Q: What surface of the target does this antibody Fv cover?

A: Mainly a helical face of a Lachnospiraceae divergent AAA domain protein, where hydrophobic and charged side chains mix, plus part of the C-terminal tail.

Q: The target sequence is: MPINADNLSKSADKVSKNADNLSAQYRLILNYVKENKKITSHQAELLLKVKQRRAREILSKMTQSGMLKKQGAYRSTIYVMNDRM

The starting Fv is: VH: QVQLQESGPGLVAPSQSLSITCTVSGFSLTKSTMNWVRQPPGKGLEWLGMIKSKGTTYYNSALKSRLSISKDNSKSQVFLKMNSLHTDDTARYYCARLDPVIDNYWGQGTTLTVSS VL: DIVLTQSPASLSASVGETVTITCRASGNIGAGLAWYQQKQGKSPQLLVYYAMVRADGVPSRFSGSGSGTQYSLKINSLQPDDFGSYYCQHSYNYPWTFGGGTKLEIK

Co-folded model of the target and the binder:
């Protein structure tokens, strides 16, 4: 579909709403980890009320951005605060 | 309720030393990192340093030789000492909890004027 | 030490306008950036941390973005209460540093 002013405006609005949702989800996860020391993908699923695949995607994005640090592998994976400093 | 209150001398002569006390309530210093930040009149914020919950300290690189941060957990007090004061040290001095997640509280600050 | 360069140093805008303030880091800070608002005569207040996470109680018209060395704070639909100064601050490594500030004046 060709890009025009209306499509660009709608795309910008959609990106803005997605960023707002993500901000709220990140805040919930960060508050949880601060309070509980760690989070698993299952705990994030329950906390955010999303499917596990989405929870893993969110945790992966937070890890890539430096907010969290991944520990363990596969079924033993946990996420903790990234306190390298 | 969390409260942070700075108290200091107000006016000090050049070359003298500054001592500012931050008294806290509503939380324990054994579980919190505390920061000092200053702001010269009409200018921006400058981070001075911190003391971590277990006592490790970090300082502003340019001011490190003149700064000392310590605390007394039992009195709920954090201390800032700065030696060899200059008129450029005139500022409002804040203590603050600046944890990037959920723990962000500032005192009201106390003004220090360095003048002859 | 990582230097944070804010721009603009000051700006004027009308109520209802949208403004964007930028913060450039002299090195990669891994999204370890916070934004503070300071109203005249008051202590700073946290708006955004980790570049894009709003603090509790901060209206959604404030949004942070950026990664690596380039970061922005956007304020949609400016309100009279938004007048004041804005600072970015990094906590990526020691020492922590603040940007030089942006003074926002409402026309």
């Amino acid at each position: 579909m060709p890009i025009n002013a209306d499509n660009l405006s709608k795309s910008a609005d959609k990106v803005s709403k997605n960023a707002d949702n993500l901000s709220a989800q990140y805040r919930l996860i960060l508050n949880y980890v601060k309070e509980n020391k760690k989070i698993t993908s299952h705990q994030a699923e329950l906390l955010l009320k999303v499917k596990q695949r989405r929870a893993r995607e969110i945790l992966s994005k937070m890890t890539q951005s430096g907010m969290l640090k991944k520990q363990g592998a596969y079924r033993s994976t946990i996420y903790v605060m990234n306190d390298r400093m | 309720q969390v409260q942070l209150q700075e108290s200091g001398p107000g006016l000090v002569a050049p070359s003298q030393s500054l001592s500012i006390t931050c008294t806290v309530s509503g939380f324990s210093l054994t579980k919190s990192t505390m920061n000092w930040v200053r702001q010269p009149p009409g200018k921006g914020l400058e981070w001075l340093g911190m003391i971590k919950s277990k006592g490790t300290t970090y300082y502003n690189s340019a001011l490190k030789s003149r700064l000392s941060i310590s605390k007394d957990n039992s009195k709920s007090q954090v201390f800032l000492k700065m030696n060899s004061l200059h008129t450029d040290d005139t500022a409002r001095y804040y203590c603050a909890r600046l944890d990037p997640v959920i723990d962000n509280y500032w005192g009201q600050g106390t003004t220090l004027t360095v003048s002859s | 030490d990582i230097v944070l360069t804010q721009s603009p140093a000051s700006l004027s805008a009308s109520v209802g306008e949208t403004v964007t303030i930028t913060c450039r880091a002299s090195g990669n800070i891994g999204a370890g950036l916070a934004w503070y608002q300071q109203k005249q005569g008051k202590s700073p207040q946290l708006l955004v941390y980790y570049a894009m996470v709003r603090a509790d109680g901060v209206p959604s018209r404030f949004s942070g973005s950026g990664s690596g060395t380039q970061y922005s704070l956007k304020i949609n639909s400016l309100q009279p209460d938004d007048f004041g100064s804005y600072y970015c601050q990094h906590s990526y490594n020691y020492p922590w540093t603040f940007g030089g500030g942006t003074k926002l004046e409402i026309k």

How should I read the designs?

A: H: and L: mark the binder's heavy and light chains, each numbered sequentially; target residues have no prefix. Each design is compared with the template, the best so far. All structures and outcomes here are computed, not measured.

Q: How would L:M52->F, L:R54->L, L:N93->S and L:Y94->H change the interaction?

A: They are predicted to weaken it. L:M52 nestles against L22, S23 and Y26, with a backbone hydrogen bond to S23; phenylalanine keeps only Y26 and adds M67. Leucine cannot make L:R54's salt bridge with D20, and the other two mutations loosen contact with M85. Any of these losses could contribute.

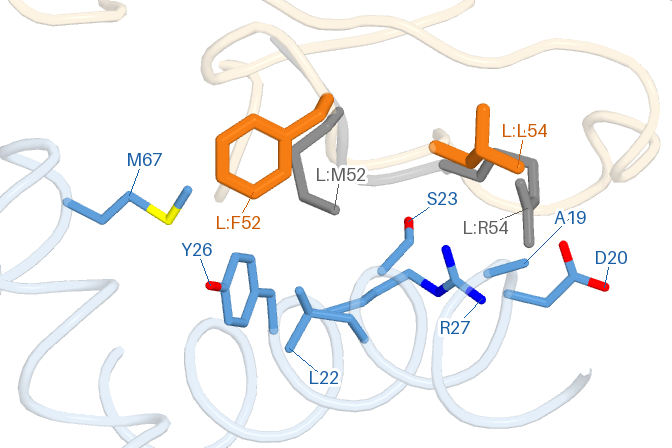
L:M52->F and L:R54->L near D20, S23, Y26 and M67, with old side chains gray, new ones orange and target residues blue. These views use one predicted model apiece and draw its polar contacts as dashes; some don't hold up in repeat predictions, and the text doesn't count them.

Q: How would you categorise H:V101->E, L:M52->L and L:N93->S?

A: Strongly affinity-reducing, by prediction, with no reliable binding position. H:V101 lies against L30 and M81, so a charge may be costly there, though its effect cannot be separated from the others.

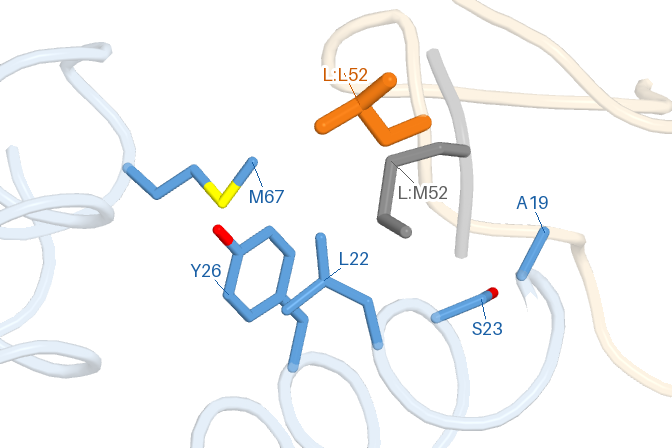
L:M52->L beside L22, S23 and Y26.

Q: If the template acquires H:D99->T, H:I102->L, L:G30->S and L:S91->D, which way does binding move?

A: Downward, most likely, in the prediction. Of these residues, only H:I102 has substantial contacts, with N31 and K34. Leucine's different branching may fit less well, but the new complex is too uncertain to tell.

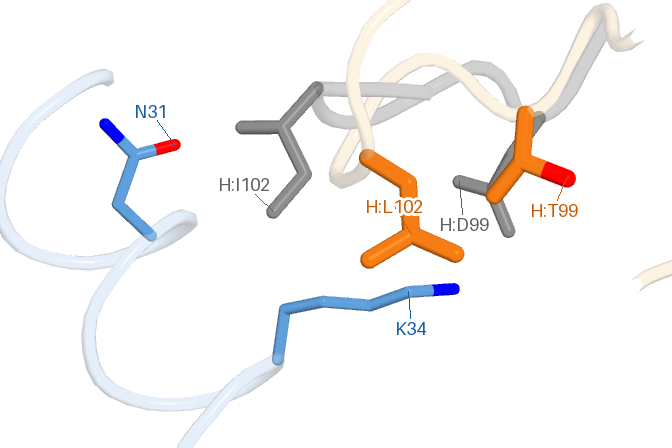
H:I102->L and H:D99->T near N31 and K34, overlaid on the template's pose.

Q: Would it bind better or worse after H:K52->W, L:A31->N and L:M52->T?

A: Far worse, as modelled, and no dependable pose emerges. H:K52 only grazes M85 and L:A31 has no lasting contact. Threonine may be too short and polar to replace L:M52 against L22 and Y26.

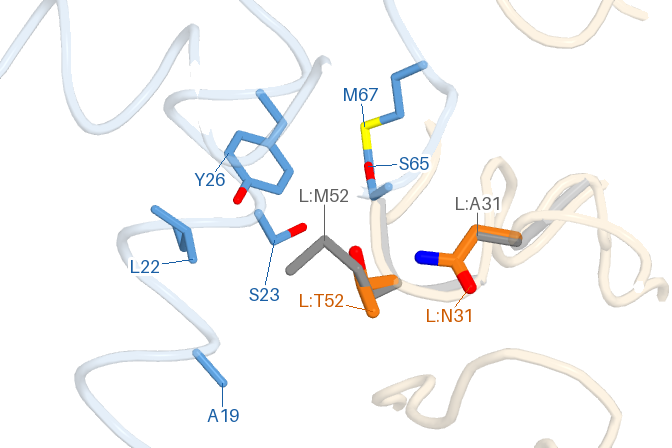
L:M52->T and L:A31->N with L22, Y26 and S65, overlaid on the template's pose.

Q: Is the effect of H:P100->Y, L:A31->P, L:R54->L and L:Y94->H positive, negative or null?

A: Positive for predicted affinity, so this becomes the template. L:P31 rests on S65 and G66, which alanine did not engage, while H:Y100 finds no stable partner. L:L54 gives up the D20 salt bridge but keeps the backbone hydrogen bonds to S23 and R27, and L:S60 now meets D20. L:H94 lets go of M85. The proline's new packing may help outweigh those losses, but no mutation is isolated.

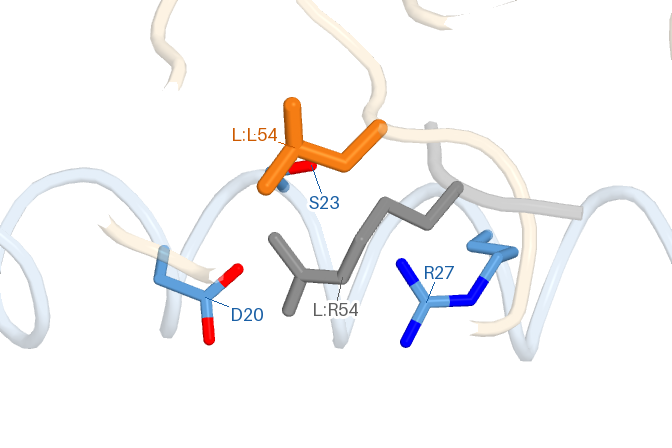
L:R54->L beside D20, S23 and R27.

Q: How would H:D99->Y, H:V101->P and L:G32->L change the interaction?

A: They are expected to weaken it. In this template H:D99 forms a salt bridge with K34, and H:V101 touches L30 and K34. Both replacements disengage. L:L32 brushes R84 and H:I102 picks up L30, apparently too little to compensate.

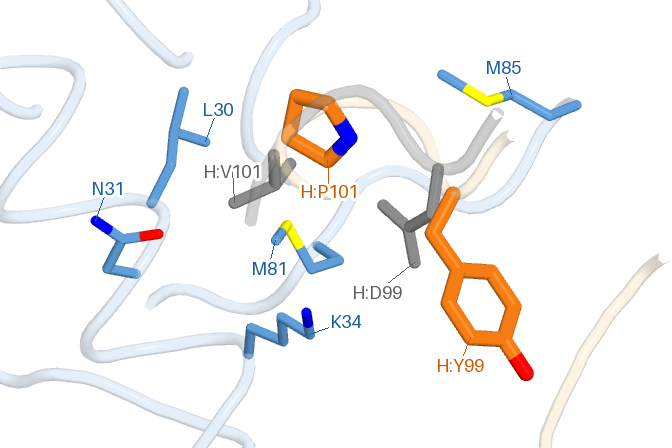
H:V101->P and H:D99->Y near L30 and K34.

Q: Is H:S32->H affinity-enhancing, affinity-reducing or neutral?

A: Enhancing, by prediction, and it is carried forward. Neither serine nor histidine holds the target, so the effect seems indirect. H:Y100 now lies against K34 and M81, while H:V101 leaves L30, L:S60 leaves D20, and H:R97 comes near the like-charged K34. The tyrosine's packing may explain the net gain.

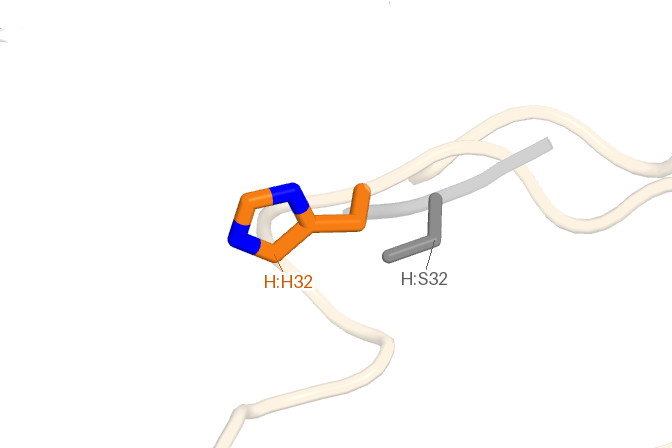
H:S32->H, with no target residue close enough to draw.

Q: Suppose the template acquires H:Y100->W. Where does binding go?

A: Sharply downward, in the prediction. Tryptophan loses K34 and M81 and merely skims R84. Its larger double ring probably does not fit where tyrosine sits.

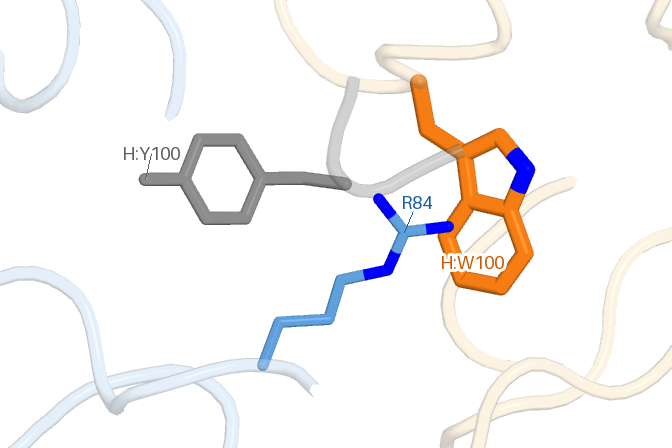
H:Y100->W near R84, with the old binder laid onto the new pose.

Q: Better or worse after H:Y100->F?

A: Worse, as modelled. Phenylalanine keeps M81 but trades K34 for D83, while H:D103 comes against K34. Only a hydroxyl is removed, which suggests it helps seat the ring in these partly polar surroundings.

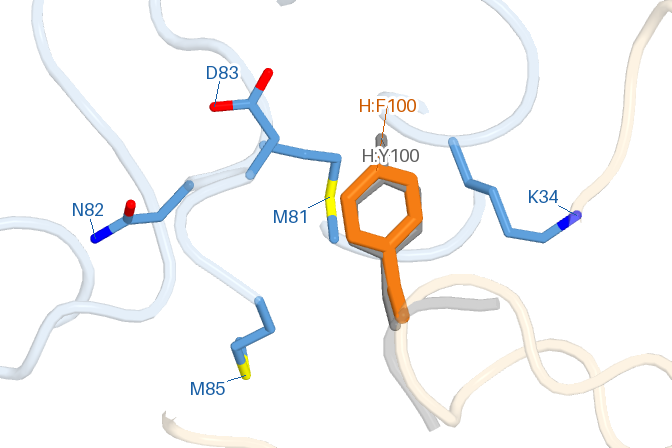
H:Y100->F among K34, M81 and D83.

Q: Is the effect of L:M52->W positive, negative or null?

A: Strongly negative for computed affinity. Tryptophan still touches L22, S23 and Y26, but the backbone hydrogen bond to S23 disappears. Elsewhere L:Y92 loses R84 and H:I102 gains L30. A rigid, bulky ring may shift the binder where flexible methionine lets it sit close.

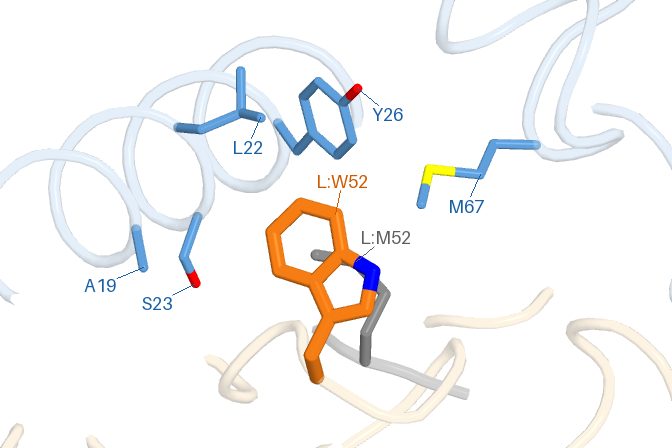
L:M52->W against L22, S23 and Y26.

Q: How would L:L54->Q change the interaction?

A: It likely wouldn't: predicted binding is similar, and the template stays. Both residues hydrogen-bond to S23 and R27 through the backbone, which presumably makes the side chain less important.

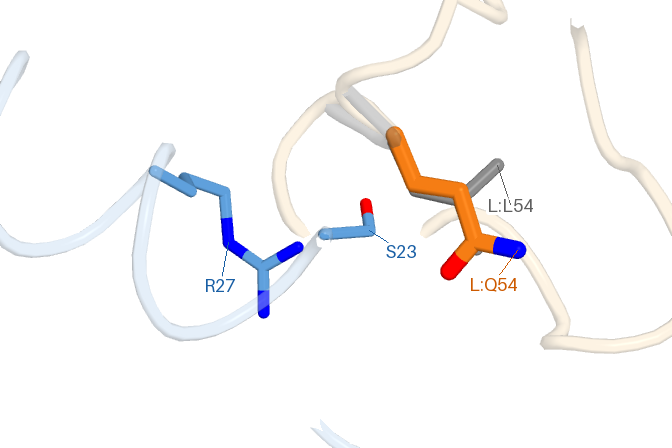
L:L54->Q beside S23 and R27.

Q: Which category fits H:I102->R, L:Y49->N, L:Y50->K and L:Y92->F?

A: Strongly affinity-reducing, as computed, and the binder sits differently. H:R102 leaves K34 for M81 and a salt bridge with D83. L:N49 and L:K50 both touch M85 but abandon L30, the lysine also losing M67, and L:F92 releases R84. Removing aromatic cover from L30 and M67 plausibly costs more than the new salt bridge returns.

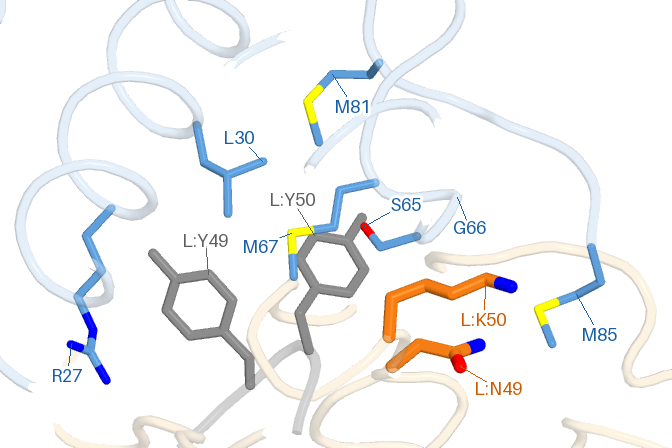
L:Y50->K and L:Y49->N with L30, G66, M67 and M85.

Q: With L:Y49->Q, L:M52->Y and L:V53->H, which way would binding move?

A: Far downward, the prediction says, with no trustworthy pose. The original residues line the helix from L22 to N31, with L:V53 against Y26 and R27. Two new rings might crowd that face.

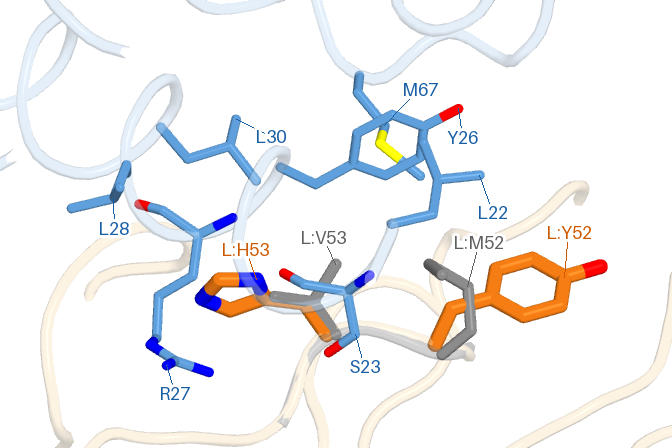
L:M52->Y and L:V53->H near S23, Y26 and R27, overlaid on the template's pose.

Q: Would it bind better or worse after H:Y100->E, H:I102->Y, L:S91->G and L:Y92->W?

A: Much worse, by prediction. H:E100 and H:Y102 both stay against K34, but glutamate loses M81. L:W92 takes M85 in place of R84, and L:G91 only brushes those two. Losing the H:Y100 ring is a plausible cause, even with a charge that complements K34.

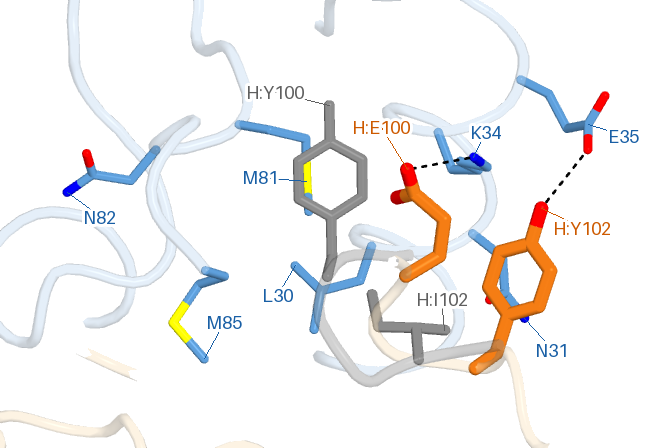
H:I102->Y and H:Y100->E near N31, K34 and M81.

Q: Are H:V101->Q, L:I29->V and L:Y92->W positive, negative or null together?

A: Positive for predicted affinity, and all are kept. L:W92 retains the tyrosine's contact with R84, adds a backbone hydrogen bond to it and reaches M85; L:N93 also hydrogen-bonds to R84. The other two positions make no persistent contact before or after. The broader ring probably helps hold the tail, though its companions may act indirectly.

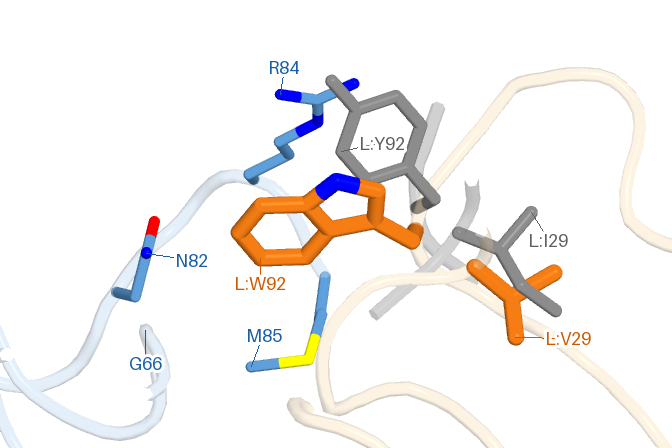
L:Y92->W and L:I29->V near G66, R84 and M85.

Q: Which design is best overall?

A: That one, predicted to bind far better than the start, with a confidently modelled interface. It carries H:S32->H, H:P100->Y, H:V101->Q, L:I29->V, L:A31->P, L:R54->L, L:Y92->W and L:Y94->H.

Its sequence is: VH: QVQLQESGPGLVAPSQSLSITCTVSGFSLTKHTMNWVRQPPGKGLEWLGMIKSKGTTYYNSALKSRLSISKDNSKSQVFLKMNSLHTDDTARYYCARLDYQIDNYWGQGTTLTVSS VL: DIVLTQSPASLSASVGETVTITCRASGNVGPGLAWYQQKQGKSPQLLVYYAMVLADGVPSRFSGSGSGTQYSLKINSLQPDDFGSYYCQHSWNHPWTFGGGTKLEIK

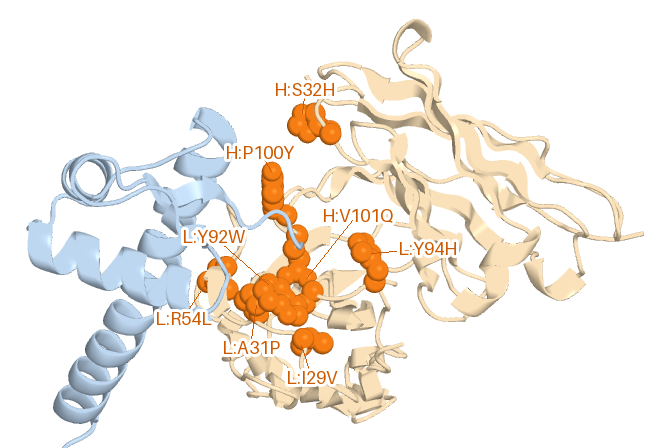
The whole final complex, target pale blue and binder pale orange, with side chains that differ from the start as orange spheres.

Q: What does this target want from a binder?

A: Along the helix, the predictions favor flexible L:M52 against L22, S23 and Y26, compact L:V53 beside it, and aromatic L:Y49 and L:Y50 over L30. Acidic L:D56 and H:D103 pair with R27 and K34, while L:L54 contributes its backbone and tolerates glutamine. Toward the tail, they favor tyrosine at H:100 spanning K34 and M81, with H:H32 apparently helping indirectly. L:P31 on S65 and G66 and L:W92 on R84 and M85 also look useful, though only in combinations.

The clearest things to avoid are tryptophan at L:52 and tryptophan or phenylalanine at H:100. Less directly, the predictions discourage other replacements of L:M52 and swapping the rings over L30 for polar side chains.